# Binding a hydrophobic patch on a short subunit dehydrogenase

This site asks a binder to cover nonpolar side chains on helices and a strand without leaving nearby backbone groups and charges short of partners. The target is a short subunit dehydrogenase from Hyphomicrobiales, possibly just one domain of it, and the binder is a 94-residue minibinder. All structures and binding outcomes here are computed predictions, not assay results.

Target sequence: MIKDKVIIITGASSGIGEATAKQLASKGGKVVLGARRIDKLKQISEDIVAAGGQAVYQELDVTNPAHSKAIAALAQESFGRVDAIFLMPASCRHRRFRPLR

Starting binder: MTYNLIMRIKIGSEISEKRVTVSSVEDLISVIVDFIEEVLEVDESIPALILIINKGERYKLEGKFSADYYFEIEAENEEDEEFFEELEDYFEED

Computed backbone of the complex, before any changes:
């Protein structure tokens, strides 16, 4: 059940990130949006709130540990918990991939 | 048009594979959201780290997380590769 769960979403300004965040919020999830484009995050957050959902946002470069700590703190301050972090790749087009095993 | 994808899921120590059929990127988003909901029901004591992976790439994030929740998709057949061209438009770099 998604309701009242707090999910941090990286790459939240991408089409997949945005769509995922909006669906989670529509199911009662509390979304914490991270991406480099703050202007897009603001618009996405406004769309979610206008639809009756809950969102906060912050600049996030996943290669910067200080940003990762800051967005986790925002999630804690805003919603009191972190239940999941959802990592979105920046692009699927011809990205080099290593096997997980 | 519909596309047949192979979805590989890791939840804890269990790895499973199943075929999914999608007609749009929106159908894939619904699959992703269903996966997130399933992961959120497994272990409530530690935040879940959930990865979307195209052919196995993993990002690391510092912190105390379960690192064992991911799903991966690929085309079942050559004709299904066209879906991934459509999907690329949804991965615009921010």
């Amino acid at each position: 059940m998604i309701k009242d769960k707090v999910i941090i979403i990286t790459g939240a300004s991408s089409g997949i990130g945005e769509a995922t965040a909006k669906q989670l919020a529509s199911k009662g999830g509390k979304v914490v949006l991270g991406a480099r484009r703050i202007d897009k995050l603001k618009q996405i957050s406004e769309d979610i709130v206008a639809a009756g959902g809950q969102a906060v946002y912050q600049e996030l470069d996943v290669t910067n540990p200080a940003h990762s700590k800051a967005i986790a703190a925002l999630a804690q301050e805003s919603f009191g918990r972190v239940d999941a972090i959802f990592l979105m790749p920046a692009s699927c087009r011809h990205r080099r991939f290593r096997p997980l095993r | 048009m519909t596309y047949n994808l192979i979805m590989r899921i890791k939840i804890g120590s269990e790895i499973s594979e199943k075929r999914v059929t999608v007609s749009s990127v929106e159908d894939l988003i619904s699959v992703i959201v269903d996966f997130i909901e399933e992961v959120l029901e497994v272990d409530e004591s530690i935040p879940a780290l959930i990865l979307i992976i195209n052919k196995g790439e993993r990002y690391k994030l510092e912190g105390k997380f379960s690192a064992d929740y991911y799903f991966e998709i690929e085309a079942e057949n050559e004709e299904d590769e066209e879906f991934f061209e459509e999907l690329e438009d949804y991965f615009e770099e921010d």

At the start, the binder's helix 1 lays I29, V33 and I36 against a target surface that includes I16, A19, Q23, L24 and F86. From helix 2, binder Y90 and F91 gather around target I16. Each variant is made from the best design so far and compared with it. Edits always name binder residues.

## The helical contacts

The variant with I29Q and I52V is predicted to bind more weakly. Binder I29 packs against target I16, A19 and Q23. Glutamine hydrogen-bonds to the I16 backbone but gives up the Q23 packing, and the pose shifts. Position 52 has no steady target contact with either residue. A polar amide may suit this largely nonpolar spot poorly, though the two edits cannot be separated.

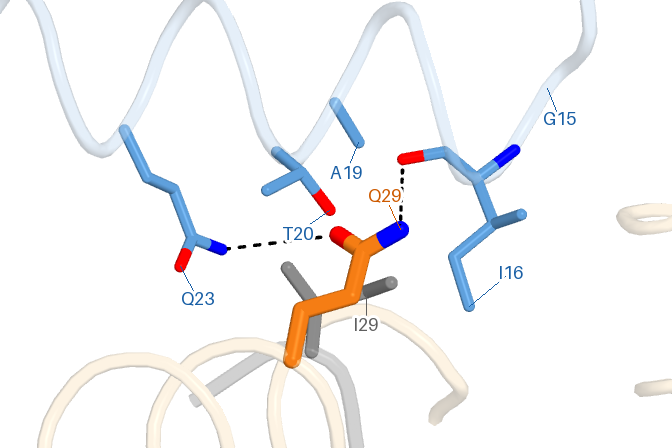
I29Q near target I16, A19 and Q23, with the old side chain in gray, the new one in orange and target residues in blue. Only one of the repeated predictions is pictured each time, with dashes for its possible hydrogen bonds; only those that persist from model to model count as bonds in the text.

G56Q together with L87E is expected to give a much weaker binder, for which no pose can be modelled with confidence. Beforehand, binder G56 only grazes target F97, and binder L87 only grazes target I16. Replacing a loop glycine can strain a turn, and replacing a helix leucine with a charge can disrupt a core, so either edit might upset the binder's own fold.

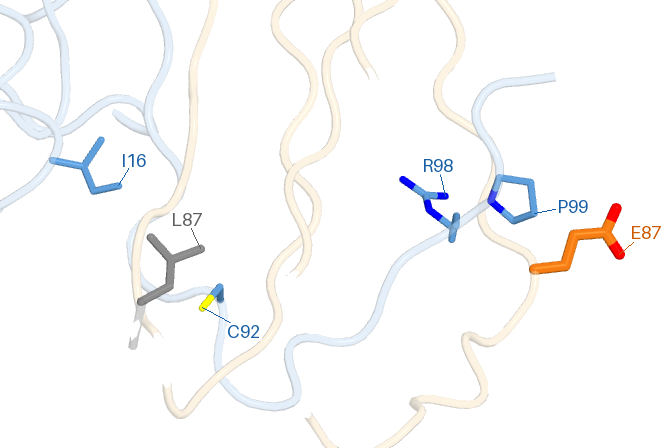
L87E near target I16, C92, R98 and P99, with the variant laid onto the earlier design's pose.

Combining I29V and I36Y leaves predicted binding about the same. Valine trades target I16 for T20 while keeping A19 and Q23. The larger tyrosine extends the contact at position 36 from target F86 to I2, I7 and A84. However, the pose shifts, and binder E41 and Y90 lose hydrogen bonds to the backbone of target M1 and I16, respectively. Gains and losses may cancel, and neither edit is kept.

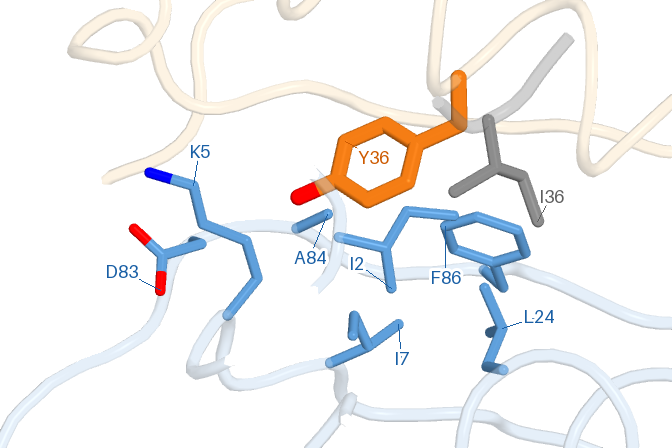
I36Y among target I2, I7, L24, A84 and F86.

## The strand edge and the binder's tail

P47L with I50S is predicted to improve binding, and both edits carry forward. Binder P47, in strand 3, lies in marginal contact with target D83 and A84, whereas leucine forms a backbone hydrogen bond with target I85. Position 50 merely brushes target L87 before and after, and binder I53 gains a backbone bond with target R93. Proline lacks a backbone NH and fits poorly in strands, so removing it plausibly helps strand pairing, although I50S may also contribute.

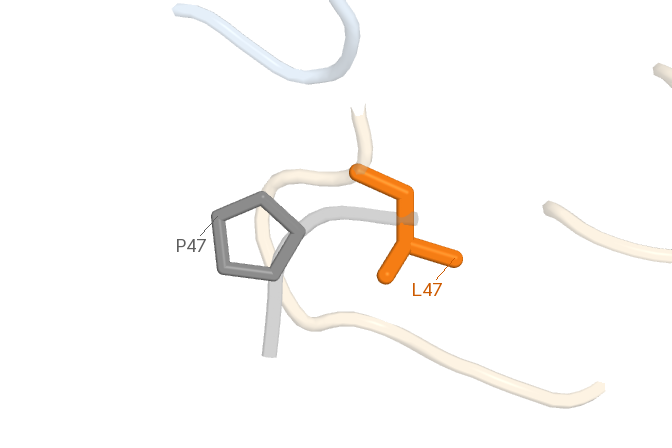
P47L, with the old binder laid onto the new pose and no target residue close enough to be drawn.

D94E makes no appreciable difference to predicted binding and is not kept. At the binder's C-terminus, both acids make only glancing contact with target R37, so the extra methylene does not produce a salt bridge. Elsewhere, binder F91 gains packing on target M88 while binder I36 loses target F86.

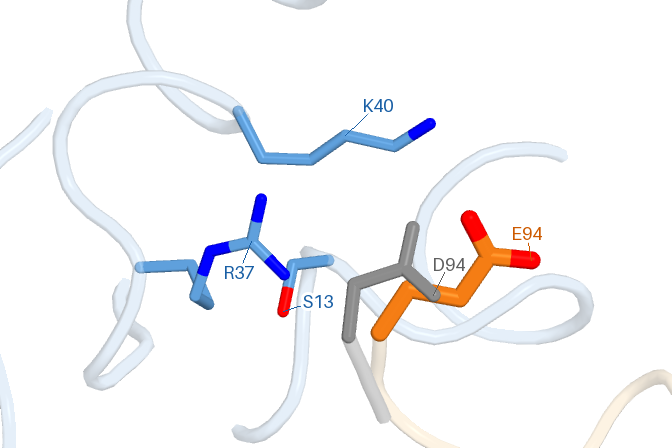
D94E beside target S13, R37 and K40.

With D94Q, the design is expected to be a stronger binder and becomes the best design so far. Glutamine packs against target S14, and its backbone hydrogen-bonds to target R37, although binder I53 loses its bond with target R93. Glutamate is nearly the same size and brings no gain, which suggests that neutrality matters more than length. An uncharged side chain may settle against this loop more readily, despite the nearby arginine.

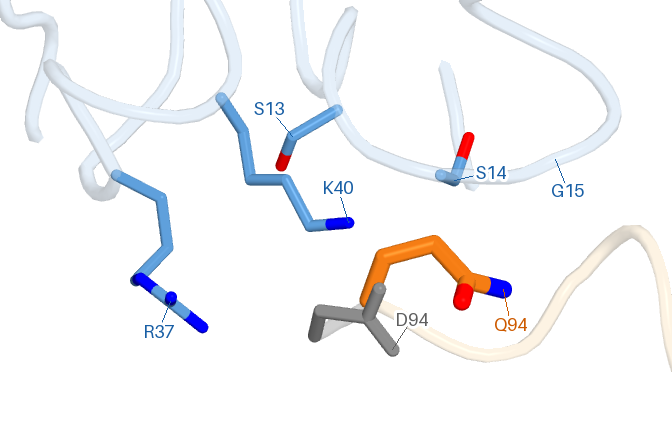
D94Q beside target S13, S14, R37 and K40.

## Strand 3 and its neighbors

L51I is predicted to impair binding. Binder L51 packs on target F86 and M88, while isoleucine only skims target L87 and P89. Binder A48 also loses its packing on target L87. Since the two side chains are isomers, shape is the likely cause: branching next to the backbone may keep isoleucine from reaching the same surface.

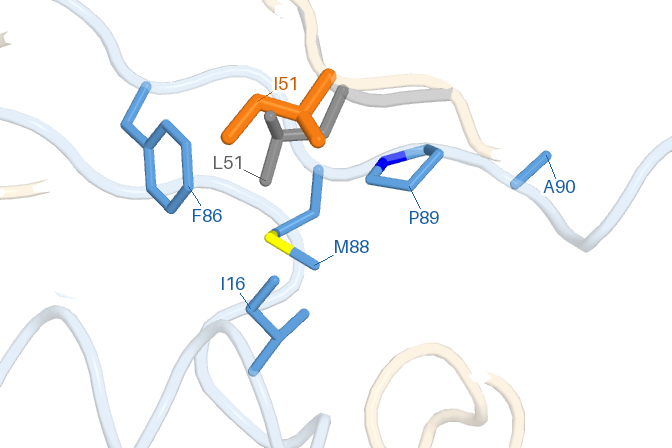
L51I near target I16, F86, M88 and P89.

The N54I variant is predicted to bind far more weakly. Binder N54 has only faint contact with target C92 and R93, and isoleucine retains just the faint contact with R93. Packing on target L87 passes from binder A48 to S50. These small changes do not explain so large a drop.

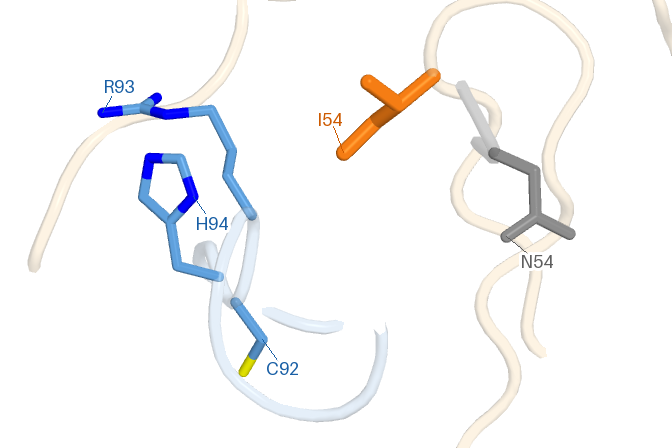
N54I beside target C92, R93 and H94.

Pairing I29Q with L51M is expected to make a much weaker binder. Glutamine keeps target I16 and A19 but loses T20 and Q23. Flexible methionine sits loosely near target I16 and the stretch from F86 to P89, without leucine's firm packing on F86 and M88. The pose shifts as well. Both positions lose contacts, so the blame cannot be assigned to one.

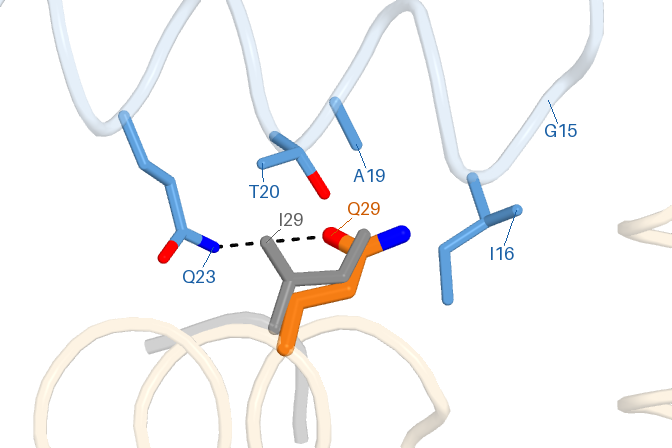
I29Q near target I16, A19, T20 and Q23.

I52Q plus E86I is predicted to bind more tightly, and the pair joins the best design so far. Neither binder position, one in strand 3 and one in helix 2, has a steady target contact before or after. The contacts therefore leave the gain unexplained, and neither edit can be credited alone.

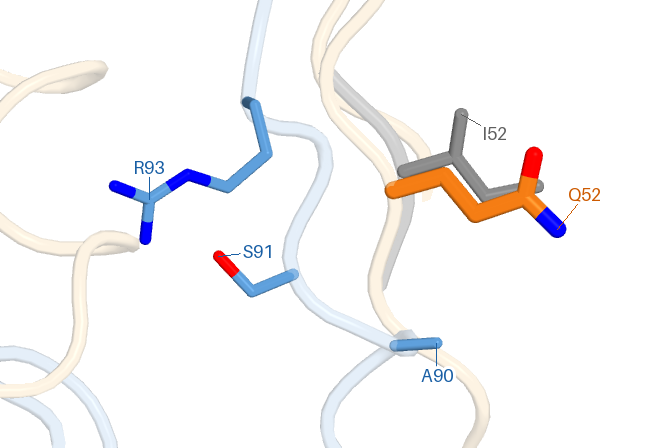
I52Q with target A90, S91 and R93.

L51W is expected to yield a weaker binder. In the best design so far, binder L51 packs on target F86 and forms a backbone hydrogen bond with target L87. Tryptophan loses both and rests on target I16 and M88 instead. Binder L40 and A48 also lose their packing on target A84 and L87, respectively. The bulky ring may push the strands apart. Together with the isoleucine result, this suggests that position 51 needs a particular shape as well as hydrophobicity.

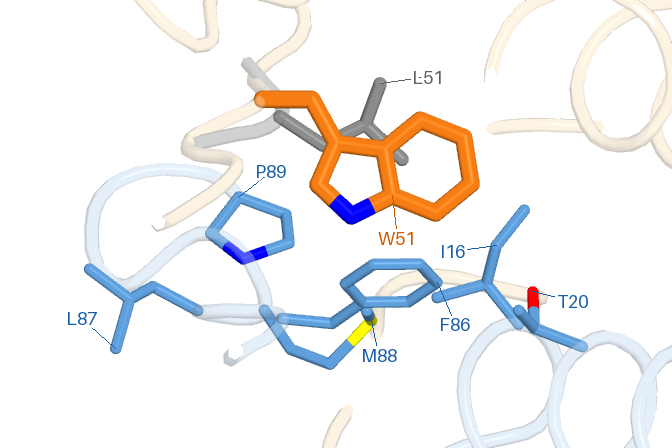
L51W among target I16, F86, L87 and M88.

Predicted binding is essentially unchanged by A48P with Y59A, and neither is retained. Binder A48 packs on target L87, whereas proline packs on target V82 and D83. Position 59 has no steady contact in either form. The strand pairing appears to slide: binder L47 loses its backbone bond with target I85, while binder L49 and L51 bond with target D83 and I85, respectively. One alignment may simply substitute for another.

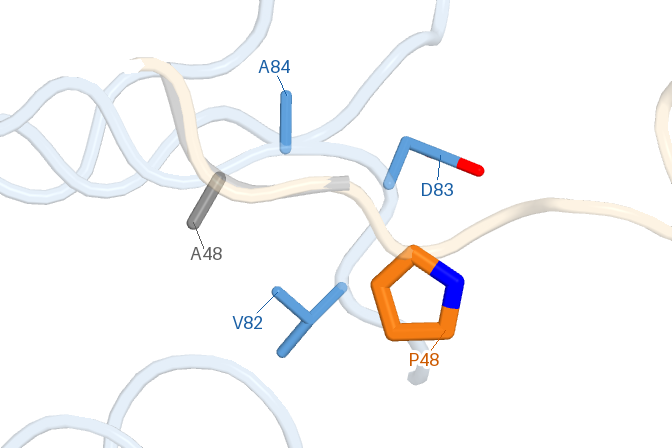
A48P near target V82, D83 and A84, with the old binder laid onto the new pose.

Y59E is predicted to impair binding severely. Binder Y59, in strand 4, makes no steady target contact, and glutamate just grazes target P89. Yet the pose shifts, binder I29 loses target T20, and the backbones of binder E26 and S30 lose their hydrogen bonds to target Q23, with other helix 1 contacts forming instead. Alanine was tolerated here alongside A48P, so the added charge is a likelier cause than the missing ring.

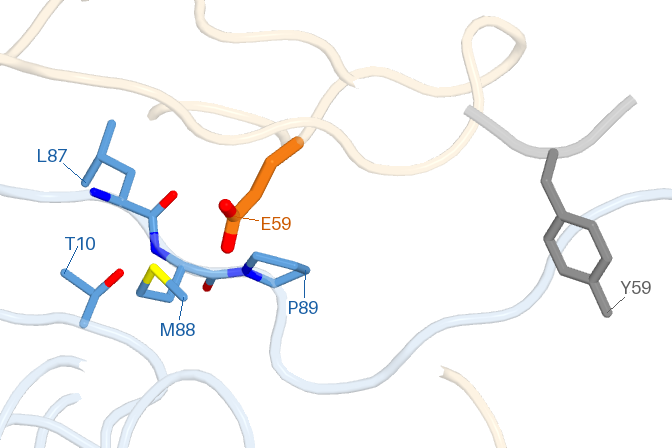
Y59E near target T10, L87, M88 and P89, with the old binder laid onto the new pose.

## Along helix 1

On its own, I29V is predicted to improve binding, and it is kept. Valine preserves the packing on target A19, T20 and Q23 but releases target I16, which binder L87 now packs against. The smaller nonpolar side chain may leave room for helix 2 to close in. The same edit showed no net benefit alongside I36Y, but both that companion edit and the different background could account for the contrast.

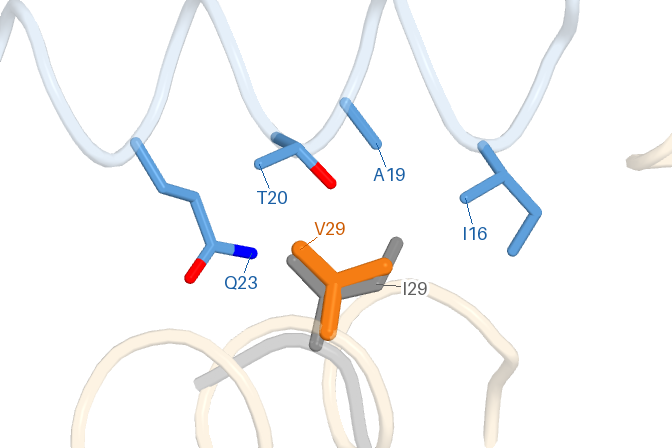
I29V beside target I16, A19, T20 and Q23.

E26N is expected to bind about as well as the best design so far, which stays in place. Binder residue 26 hydrogen-bonds to target Q23 through its backbone in both cases, which may be why the side chain matters little. Binder S30 gains a hydrogen bond to target Q23, while binder Q94 loses a backbone bond with target S13.

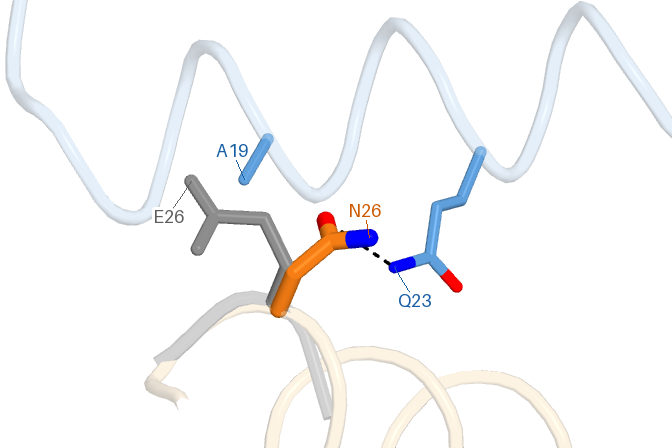
E26N beside target A19 and Q23.

The L40E variant is predicted to bind much more weakly. Binder L40 packs against target K5 and A84, but glutamate has only slight contact with those residues and target D83. Binder E37 and E41 lose their hydrogen bonds to the target's N-terminal backbone, and binder A48 loses target L87. A nearby lysine might seem to invite an acid, but leucine probably uses its hydrocarbon stem, and a carboxylate may also be repelled by target D83.

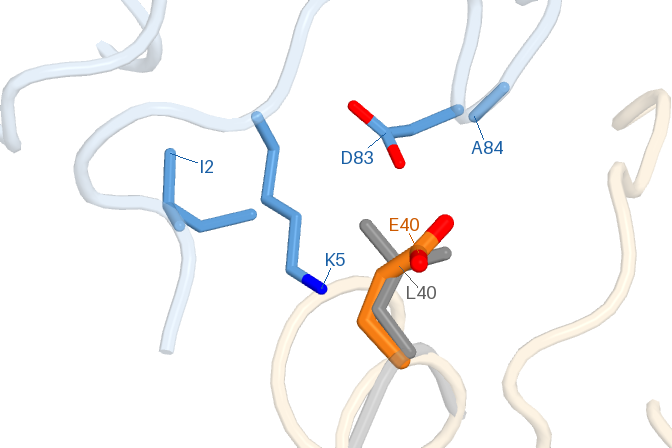
L40E among target I2, K5, D83 and A84.

## What the target wants from a binder

The best design overall carries I29V, P47L, I50S, I52Q, E86I and D94Q. It is expected to be a much stronger binder than the starting design, and its interface is modelled with confidence.

Final binder: MTYNLIMRIKIGSEISEKRVTVSSVEDLVSVIVDFIEEVLEVDESILALSLQINKGERYKLEGKFSADYYFEIEAENEEDEEFFEILEDYFEEQ

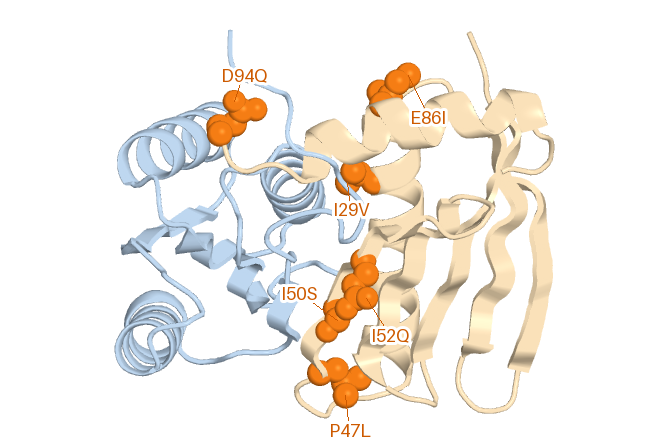
The whole final complex, with the target in pale blue, the binder in pale orange and side chains that differ from the start as orange spheres.

The predictions favor a nonpolar face on binder helix 1: a small valine at 29 against target A19, T20 and Q23, V33 against target L24 and K27, I36 against target F86, and leucine at 40 against target K5 and A84. At the rim, binder E37 and E41 bond to the target's N-terminal backbone, and E37 forms a salt bridge with target K27.

They also favor a strand that pairs with target I85 and L87 through the backbones of binder L47, L49 and L51, with leucine preferred over isoleucine or tryptophan at 51. Binder L87, Y90 and F91 supply nonpolar and aromatic cover for target I16, and neutral glutamine at 94 suits the target's S13, S14 and R37 better than either acid.

The edits to avoid, by these predictions, are glutamate at binder positions 40 and 59 and isoleucine at 54. Glutamine at 29 and 56, methionine at 51 and glutamate at 87 are also suspect, though each appears only alongside another edit. Positions with little direct contact deserve care too, since changing them can move predicted binding in either direction.